# Fitting a helical minibinder to septicolysin

This site on the bacterial protein septicolysin mixes charged side chains with a tryptophan, a glycine and a few aliphatic residues on neighbouring helices. A binder has to cover the nonpolar surface without stranding polar groups away from water or a partner.

Target sequence: MKLAEALILRSDLQKRIEQLKNRLRNNVMVQEGEKPSEEPDVLLEELDDCLLELTDIIKRINKTNNATKFNKEWTLADALAERDKLWEKRLVLSHITEAASVKQDRYSRTEIKYISVVNVKELQKQIDKLSKEYRELDTKIQGLNWTIDLI

Starting minibinder, 81 residues: GEYEELKKLLKKAMKNGDFEEALKLFAEQFKALLEELEEDDGGKSEEEEEELEELFEDFSRLVDEFSEFAKKYEEKKRKNQ

Computed backbone of the complex, before any changes:
């Protein structure tokens, strides 16, 4: 099994677990004299089986990420963390840029004047650079995920 | 070049539903991309950088396309069990 196939399986197990949680939630109480549409004990057994499989696949994914060389400096696990940093920084800078660009009619209706203390143009340049770096790193990670075997 | 030839074969394998052939061709496509990126040791013109960037974006789209194909294949495999 390729690492990327394992990531798909993990996602499918997570979705199935959410569906089982909802089915359980709908079947733990009934009107007196009635029966639930699905037996809670059967649903709980299916949930346990899904959780065991999910736990196993998560452990194997983590082992594979830590054992896989991404480049001279990084494991695949390191590359995933660096990708997450790029995304988070871009998101924070985007929020700051939006906050610094508050619509005129919101503050023009007050007696208090506000000015931006950040360089919005420079922030936008950083956002563009981060977006490019994220895309390039993410594409290489996804390509690698399809070429390596799950441990 | 080799990249465009592999891309045609990969899309054909995906259209035919041949997962194992498509996976093999995708791995070759990824290797070809990485080799193009590693030849980046010299001073490149602005045009060469743009061409490499376009190639990278094209591969990113191909990754998305292959991932969707693989997701459908895995779903069909489970239903037949």
């Amino acid at each position: 099994m390729k690492l990327a196939e394992a990531l798909i399986l993990r996602s499918d197990l997570q979705k199935r677990i959410e569906q089982l949680k909802n089915r359980l939630r709908n079947n733990v109480m009934v009107q007196e004299g009635e029966k639930p549409s699905e037996e809670p004990d059967v649903l709980l057994e299916e949930l346990d089986d899904c959780l065991l499989e999910l736990t196993d696949i998560i452990k194997r994914i983590n082992k594979t990420n830590n054992a896989t060389k991404f480049n001279k400096e990084w494991t695949l696990a390191d590359a995933l963390a660096e990708r997450d940093k790029l995304w988070e920084k871009r998101l924070v800078l985007s929020h700051i840029t939006e906050a610094a660009s508050v619509k005129q009619d919101r503050y023009s209706r007050t007696e208090i004047k506000y000015i931006s203390v950040v360089n919005v143009k420079e922030l936008q340049k950083q956002i563009d650079k981060l977006s490019k770096e994220y895309r390039e790193l993410d594409t290489k990670i996804q390509g690698l995920n399809w070429t390596i075997d799950l441990i | 070049g080799e990249y465009e030839e592999l891309k045609k074969l990969l899309k054909k394998a995906m259209k035919n539903g041949d997962f194992e052939e498509a996976l093999k061709l995708f791995a070759e496509q990824f290797k070809a991309l990485l080799e193009e990126l590693e030849e980046d040791d010299g001073g490149k013109s602005e045009e060469e950088e743009e061409e490499l960037e376009e190639l990278f974006e094209d591969f990113s789209r191909l990754v998305d396309e292959f991932s969707e194909f693989a997701k459908k294949y895995e779903e069909k495999k489970r239903k037949n069990q």

Nothing here is measured in a lab: every structure is predicted, and every outcome is judged from the computed interface.

At the start, the binder's second helix places Phe26 and Phe30 around target Gly143. Its third helix runs from a salt bridge between Glu53 and target Lys132, past Phe66 on target Trp146, to a salt bridge between Arg78 and target Asp12. Mutations are always in the binder and are made on the working design, the best so far.

## The surface from target Lys132 to Thr147

Phe26Tyr/Phe66Leu/Arg78Thr scores far below the starting design. It alters two rings that touch target Trp146 and removes the charge paired with target Asp12. The binder can no longer be placed reliably, so the new contacts are unknown and no single mutation can be blamed.

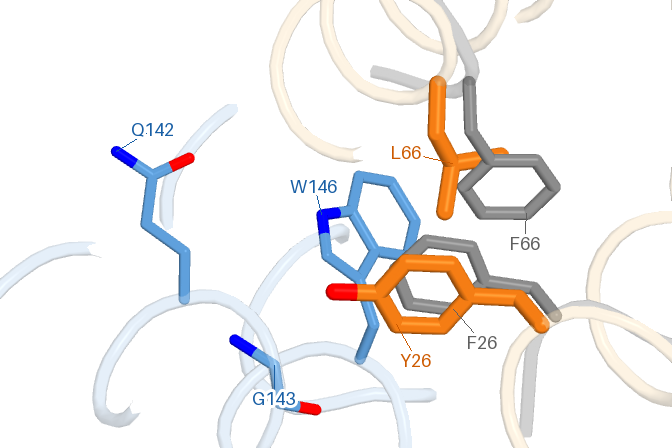
Phe26Tyr/Phe66Leu near target Gln142, Gly143 and Trp146, with old side chains gray, new ones orange and target residues blue. Throughout, dashed lines are the polar contacts of just the one model drawn; the text goes by what most predictions agree on, which may be fewer bonds.

Leu23Glu/Phe26Tyr/Phe30Val leaves predicted affinity about the same. Glu23 forms a salt bridge with target Lys2, and Tyr26 hydrogen-bonds to the backbone of target Gly143. However, Phe30 spans target Lys140, Gly143, Leu144 and Thr147, whereas valine keeps only Thr147, with binder Leu34 partly filling in. Gains and losses may cancel, and the starting design stays.

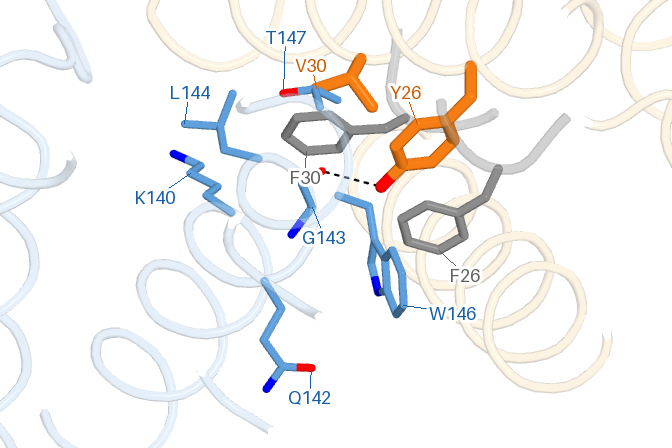
Phe30Val/Phe26Tyr against target Lys140, Gly143, Leu144, Trp146 and Thr147.

Glu53Tyr also scores level with the start and is not kept. Tyrosine still lies against target Lys132 but trades the salt bridge for a hydrogen bond to target Arg135, suggesting that this charge pair is replaceable.

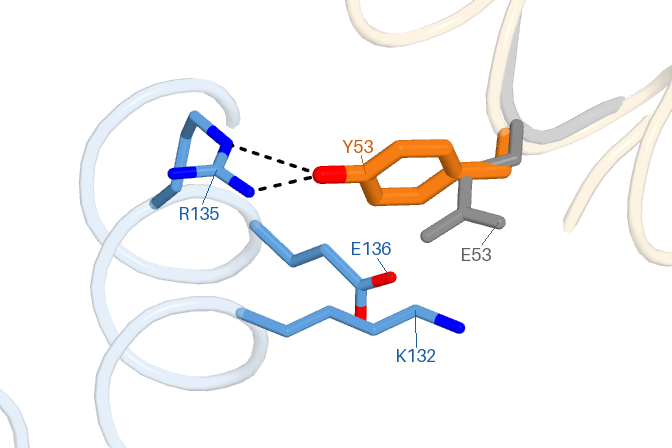
Glu53Tyr beside target Lys132, Arg135 and Glu136.

Val63Leu outperforms the start in silico and becomes the working design. Valine rests on target Gln142, while the longer leucine reaches target Thr139 as well. The extra carbon probably fills space between the helices without adding a polar group that needs a partner.

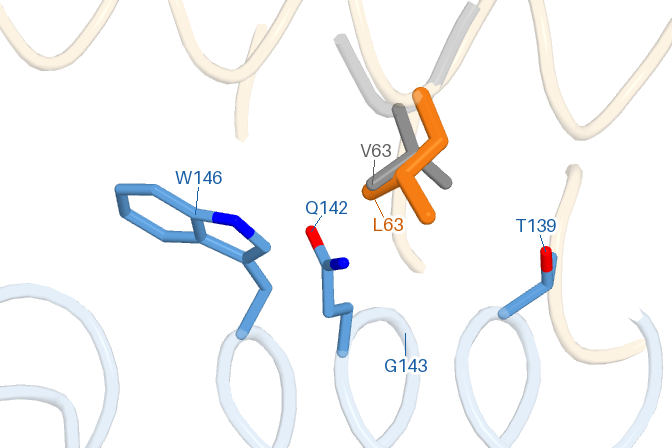
Val63Leu among target Thr139, Gln142, Gly143 and Trp146.

With Glu57Tyr/Ser60Asn/Leu63Ala, predicted affinity decreases sharply. Tyr57 gains packing and a hydrogen bond with target Arg135, but Asn60 loses serine's hydrogen bond to target Thr139, and Ala63 only grazes target Gln142. A looser centre plausibly outweighs the gain at the edge.

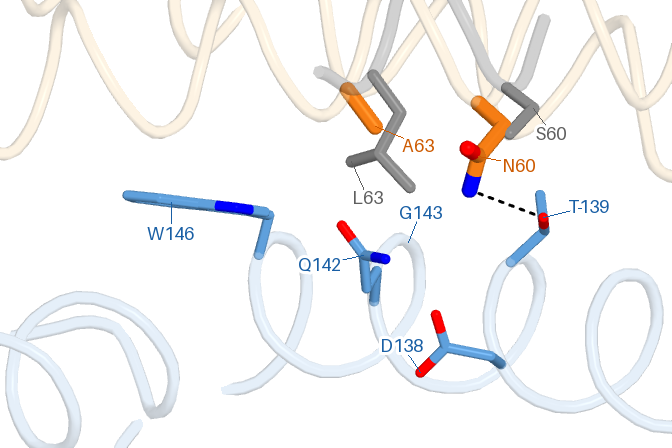
Ser60Asn/Leu63Ala facing target Asp138, Thr139 and Gln142.

Glu57Gln/Phe66Asn/Ser67Ala/Glu74Asp is predicted to bind far worse than the working design. It removes the ring and the hydroxyl that engage target Trp146 and keeps an acid at the position facing target Glu5. Stripping the tryptophan of partners is a possible cause, but there is no dependable model of the complex to check.

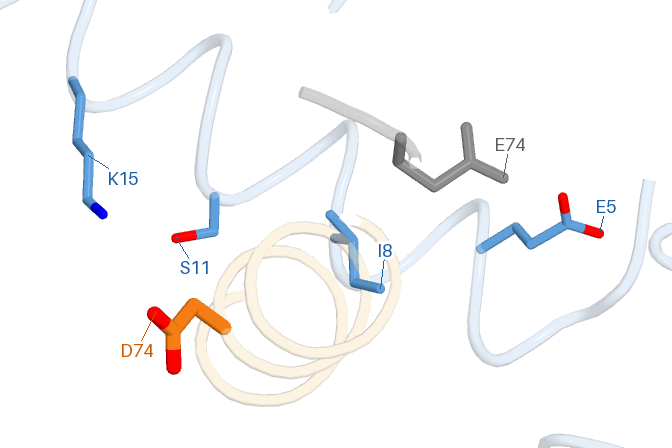
Glu74Asp, overlaid on the earlier design's pose, near target Glu5 and Ile8.

Phe56Val increases predicted affinity and is carried forward. Valine keeps the ring's contacts with target Glu136 and Thr139 and gives up target Lys140, while binder Ser60 loses its hydrogen bond. The contacts do not readily explain the gain, though a compact side chain may fit more easily beside these charged residues.

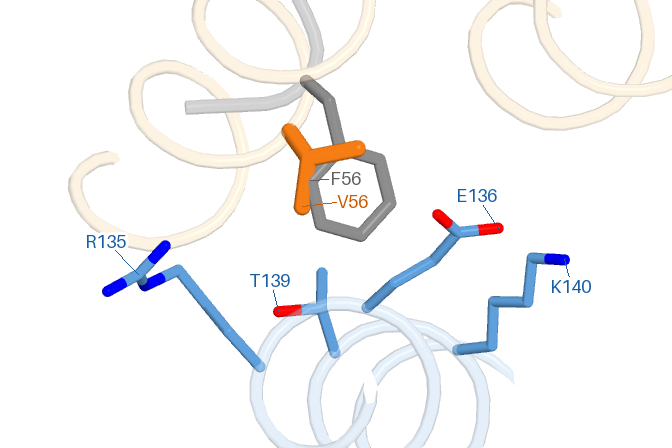
Phe56Val opposite target Arg135, Glu136, Thr139 and Lys140.

Leu37Ile/Glu53Arg/Glu57Asp underperforms the new working design in silico. Ile37 settles against target Lys140, but Arg53 puts a positive charge beside target Lys132, and the shorter Asp57 loses the salt bridge to target Arg135. Poorer charge matching along this basic edge is the likely cost.

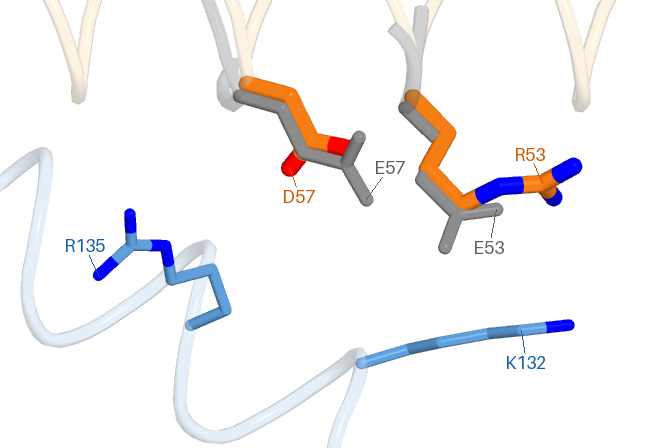
Glu53Arg/Glu57Asp next to target Lys132 and Arg135.

## The patch around target Gly143 and its rim

Lys24Glu/Phe30Ala/Glu53Asp/Phe66Met scores far below the working design. Of the broad patch under Phe30, alanine retains only target Gly143. Asp53 keeps the bridge to target Lys132 but approaches the like charge of target Glu136. Met66 stays on target Trp146, and position 24 has no lasting contact with either side chain. The loss cannot be assigned to one mutation.

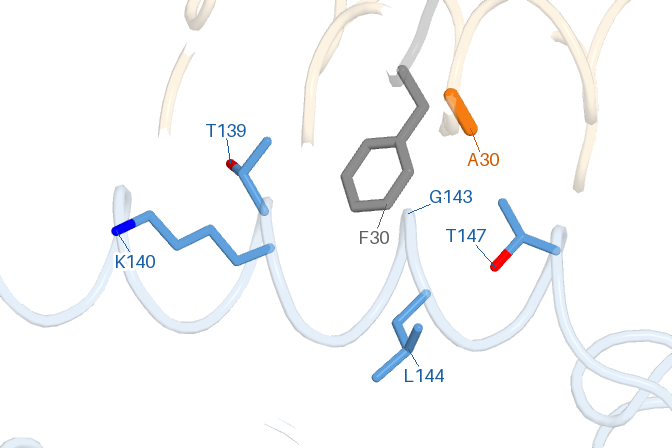
Phe30Ala over target Lys140, Gly143, Leu144 and Thr147.

Phe26Tyr/Ser60Gly/Leu63Ala brings a large decrease in predicted affinity. All three positions keep their target neighbours, so the contacts offer little explanation. Glycine may destabilise the third helix, alanine offers target Gln142 less surface, and the tyrosine hydroxyl may be awkward to bury.

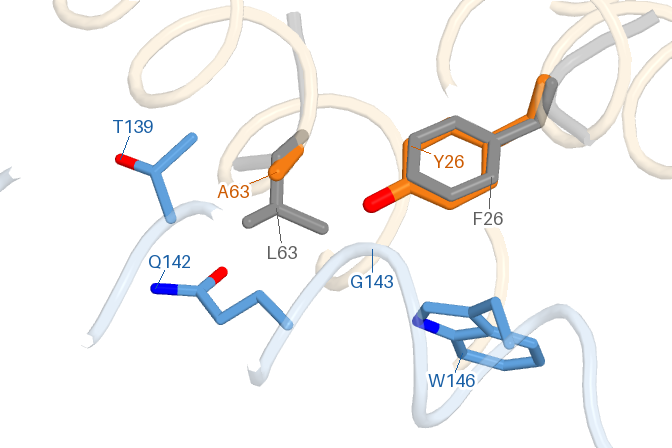
Phe26Tyr/Leu63Ala near target Thr139, Gln142, Gly143 and Trp146.

Ala27Asn/Leu34Tyr/Arg78Val is predicted to bind much worse. Tyr34 leans on target Lys140 and hydrogen-bonds to the backbone of target Phe70. Meanwhile, Val78 loses arginine's hold on target Leu9 and Asp12, and Asn27 brings a polar amide to the fringe of target Trp146 and Thr147. An added hydrogen bond is evidently no guarantee of a better prediction.

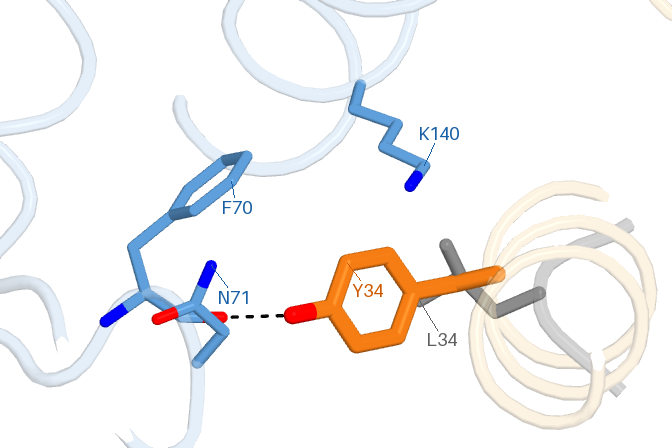
Leu34Tyr with target Phe70, Asn71 and Lys140.

Leu37Gln scores below the working design. Leucine only skims target Glu136 and Lys140, and glutamine skims just the lysine. So small a contact change explains little, and leucine may instead help the binder's own helices pack.

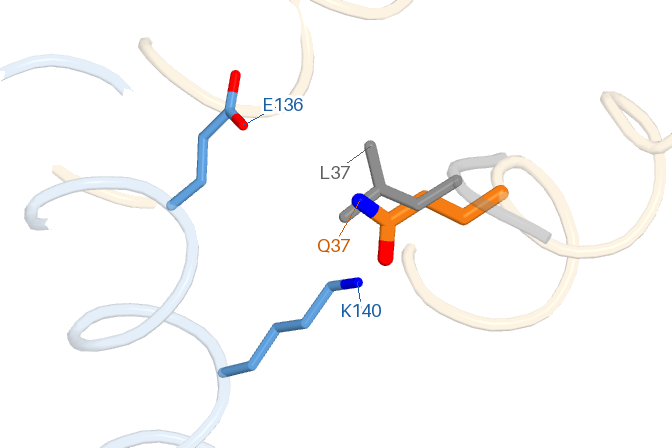
Leu37Gln beside target Glu136 and Lys140.

Phe66Tyr underperforms by a wide margin in silico. Either ring lies on target Trp146, and binder Ser67 even gains a hydrogen bond to that tryptophan. The only chemical addition is a hydroxyl, which may crowd the site or lose its water without finding a partner.

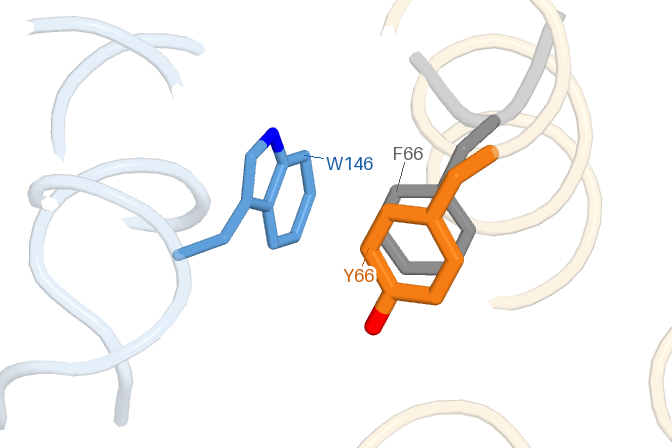
Phe66Tyr against target Trp146.

## The target's N-terminal helix and the adjoining Trp146 face

Lys8Ala/Phe19Tyr/Glu74Leu is predicted to bind better and becomes the working design. Leu74 removes an acid from beside target Glu5 and packs against that residue and target Ile8. Tyr19 turns a packing contact with the same glutamate into a hydrogen bond, while binder position 8 makes no persistent target contact. Both interface mutations suit an acidic neighbour, but their contributions cannot be separated.

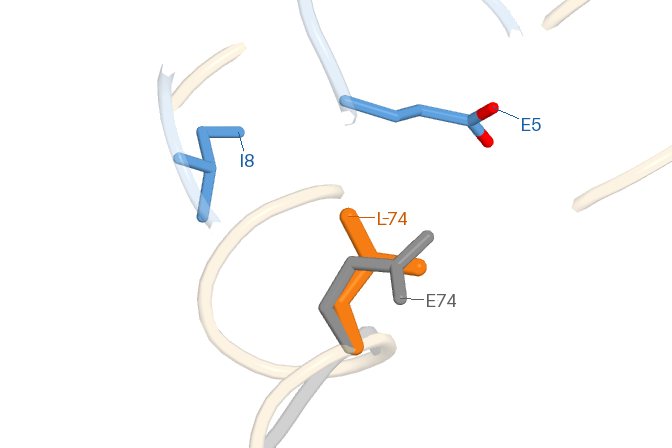
Glu74Leu facing target Glu5 and Ile8.

Asn16Asp/Phe30Ala/Glu53Asp/Leu63Asn scores about level with the working design and is not adopted. Ala30 again touches only target Gly143, with binder Leu34 and Leu37 covering target Leu144 and Lys140. Asp53 keeps its salt bridge, Asp16 stays off the interface, and Asn63 exchanges packing on target Gln142 for a hydrogen bond to target Trp146. That bond may offset lost packing. Phe30Ala/Glu53Asp accompanies a large loss in an earlier design, so the surrounding sequence appears to matter.

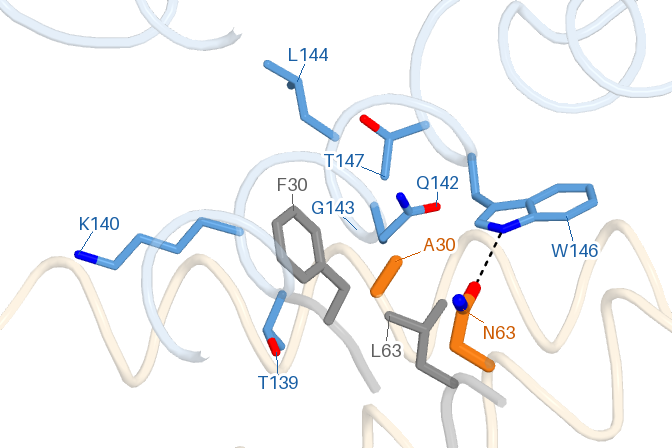
Phe30Ala/Leu63Asn along target Lys140, Gln142, Gly143, Leu144 and Trp146.

With Phe26Ile/Phe30Tyr/Leu33Phe/Phe66Met, predicted affinity increases, and all four mutations are carried forward. Tyr30 keeps the ring's packing, adds target Thr147 and hydrogen-bonds to the backbone of target Lys140. Phe33 sits against target Thr139, which leucine scarcely reaches, while Ile26 and Met66 maintain nonpolar contact with target Trp146. The set may distribute bulk better across this face, though no member is tested alone.

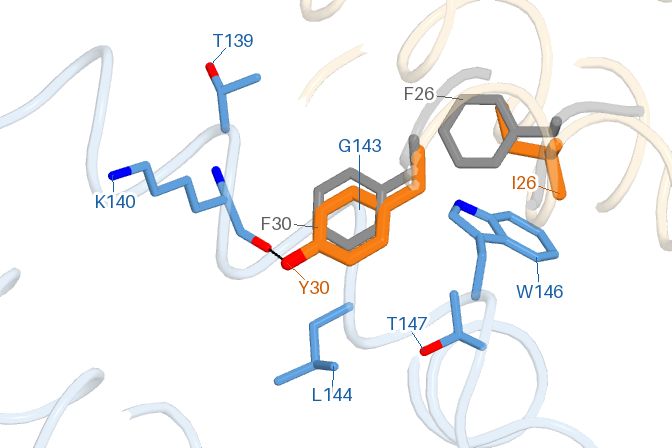
Phe30Tyr/Phe26Ile across target Lys140, Gly143, Leu144, Trp146 and Thr147.

Ile26Tyr is predicted to bind worse than this working design. Tyrosine keeps target Trp146, reaches target Gly143 and Thr147, and hydrogen-bonds to the glycine's backbone. However, binder Tyr30 loses its packing on target Lys140, and binder Phe59 leaves the glycine. The larger ring seems to gain its contacts at its neighbours' expense.

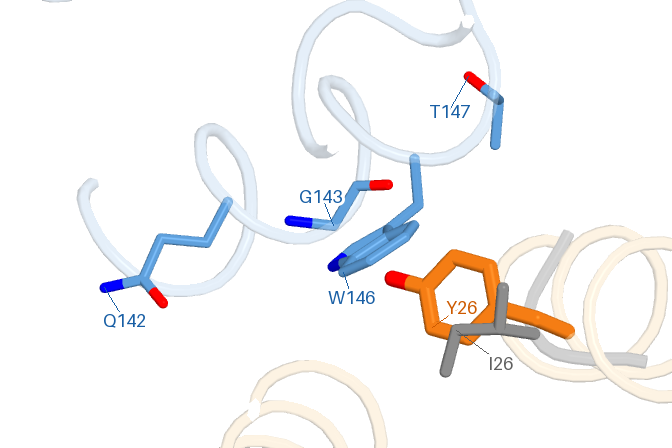
Ile26Tyr near target Gln142, Gly143, Trp146 and Thr147.

Ser60Ala/Asp64Glu/Lys71Met/Arg78Gln makes no clear difference to predicted affinity and is set aside. Gln78 gives up the salt bridge to target Asp12 but also removes a positive charge near target Arg16, and these effects may balance. Met71 lies on target Ile8 as lysine does, and positions 60 and 64 have little target contact either way.

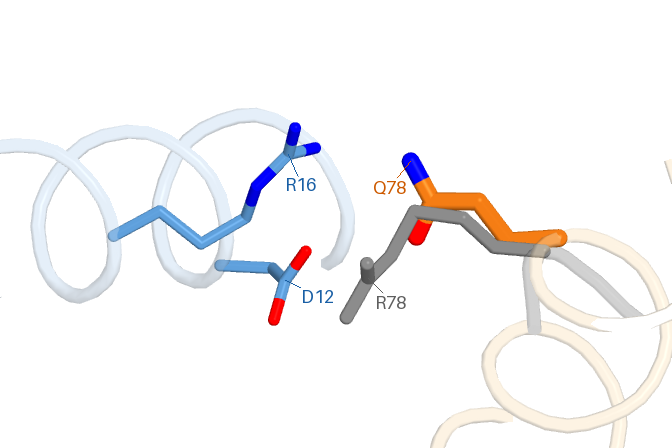
Arg78Gln beside target Asp12 and Arg16.

Lys71Arg scores on a par with the working design, which stays unchanged. Both side chains rest on target Ile8, presumably through their aliphatic stems, so the exact charged tip seems to matter little.

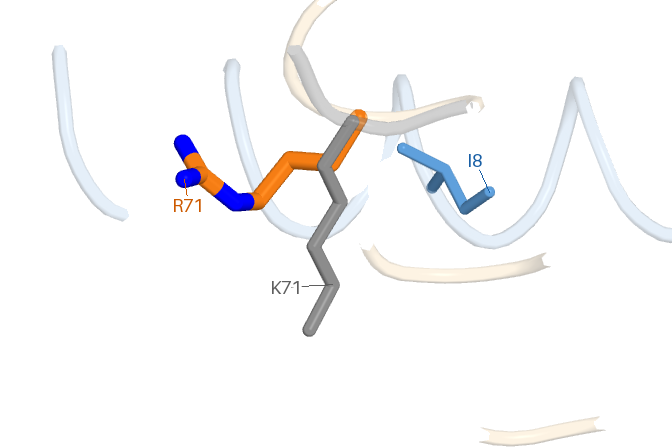
Lys71Arg against target Ile8.

## The whole interface

The best design overall carries Lys8Ala/Phe19Tyr/Phe26Ile/Phe30Tyr/Leu33Phe/Phe56Val/Val63Leu/Phe66Met/Glu74Leu. It is predicted to bind far better than the start, with a confidently modelled interface.

Final sequence: GEYEELKALLKKAMKNGDYEEALKLIAEQYKAFLEELEEDDGGKSEEEEEELEELVEDFSRLLDEMSEFAKKYLEKKRKNQ

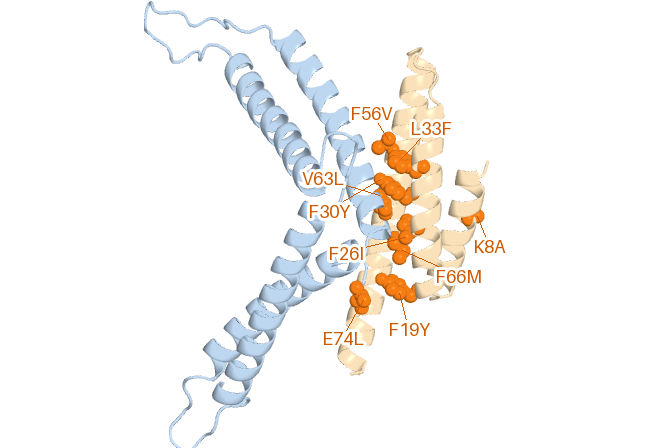
The final complex, with the target pale blue, the binder pale orange and side chains that differ from the start as orange spheres.

The predictions favor nonpolar cover for target Trp146, supplied by binder Leu23, Ile26, Met66 and Ala70. Beside it, Tyr30 spans the patch around target Gly143 and bonds to backbone, while Phe33, Phe59 and Leu63 cover the stretch from target Thr139 to Gly143. Single mutations support leucine over valine at position 63 and valine over phenylalanine at 56, so the preferred size is local. The other gains come in groups, and a ring at 30 is dispensable in some combinations.

At the edges, the predictions favor a hydrogen-bond donor at binder position 19 together with a nonpolar residue at 74, both facing target Glu5. Position 71 accepts several long side chains. The salt bridges from Glu53 and Arg78 appear replaceable, although the design with arginine facing target Lys132 scores lower.

The mutations most clearly disfavored are tyrosine at 66, tyrosine in place of Ile26 and glutamine at 37. Alanine at 63 is also suspect, appearing only in combinations that score far lower. On this target, a new hydrogen bond is best judged together with the packing and charge pairing that change around it.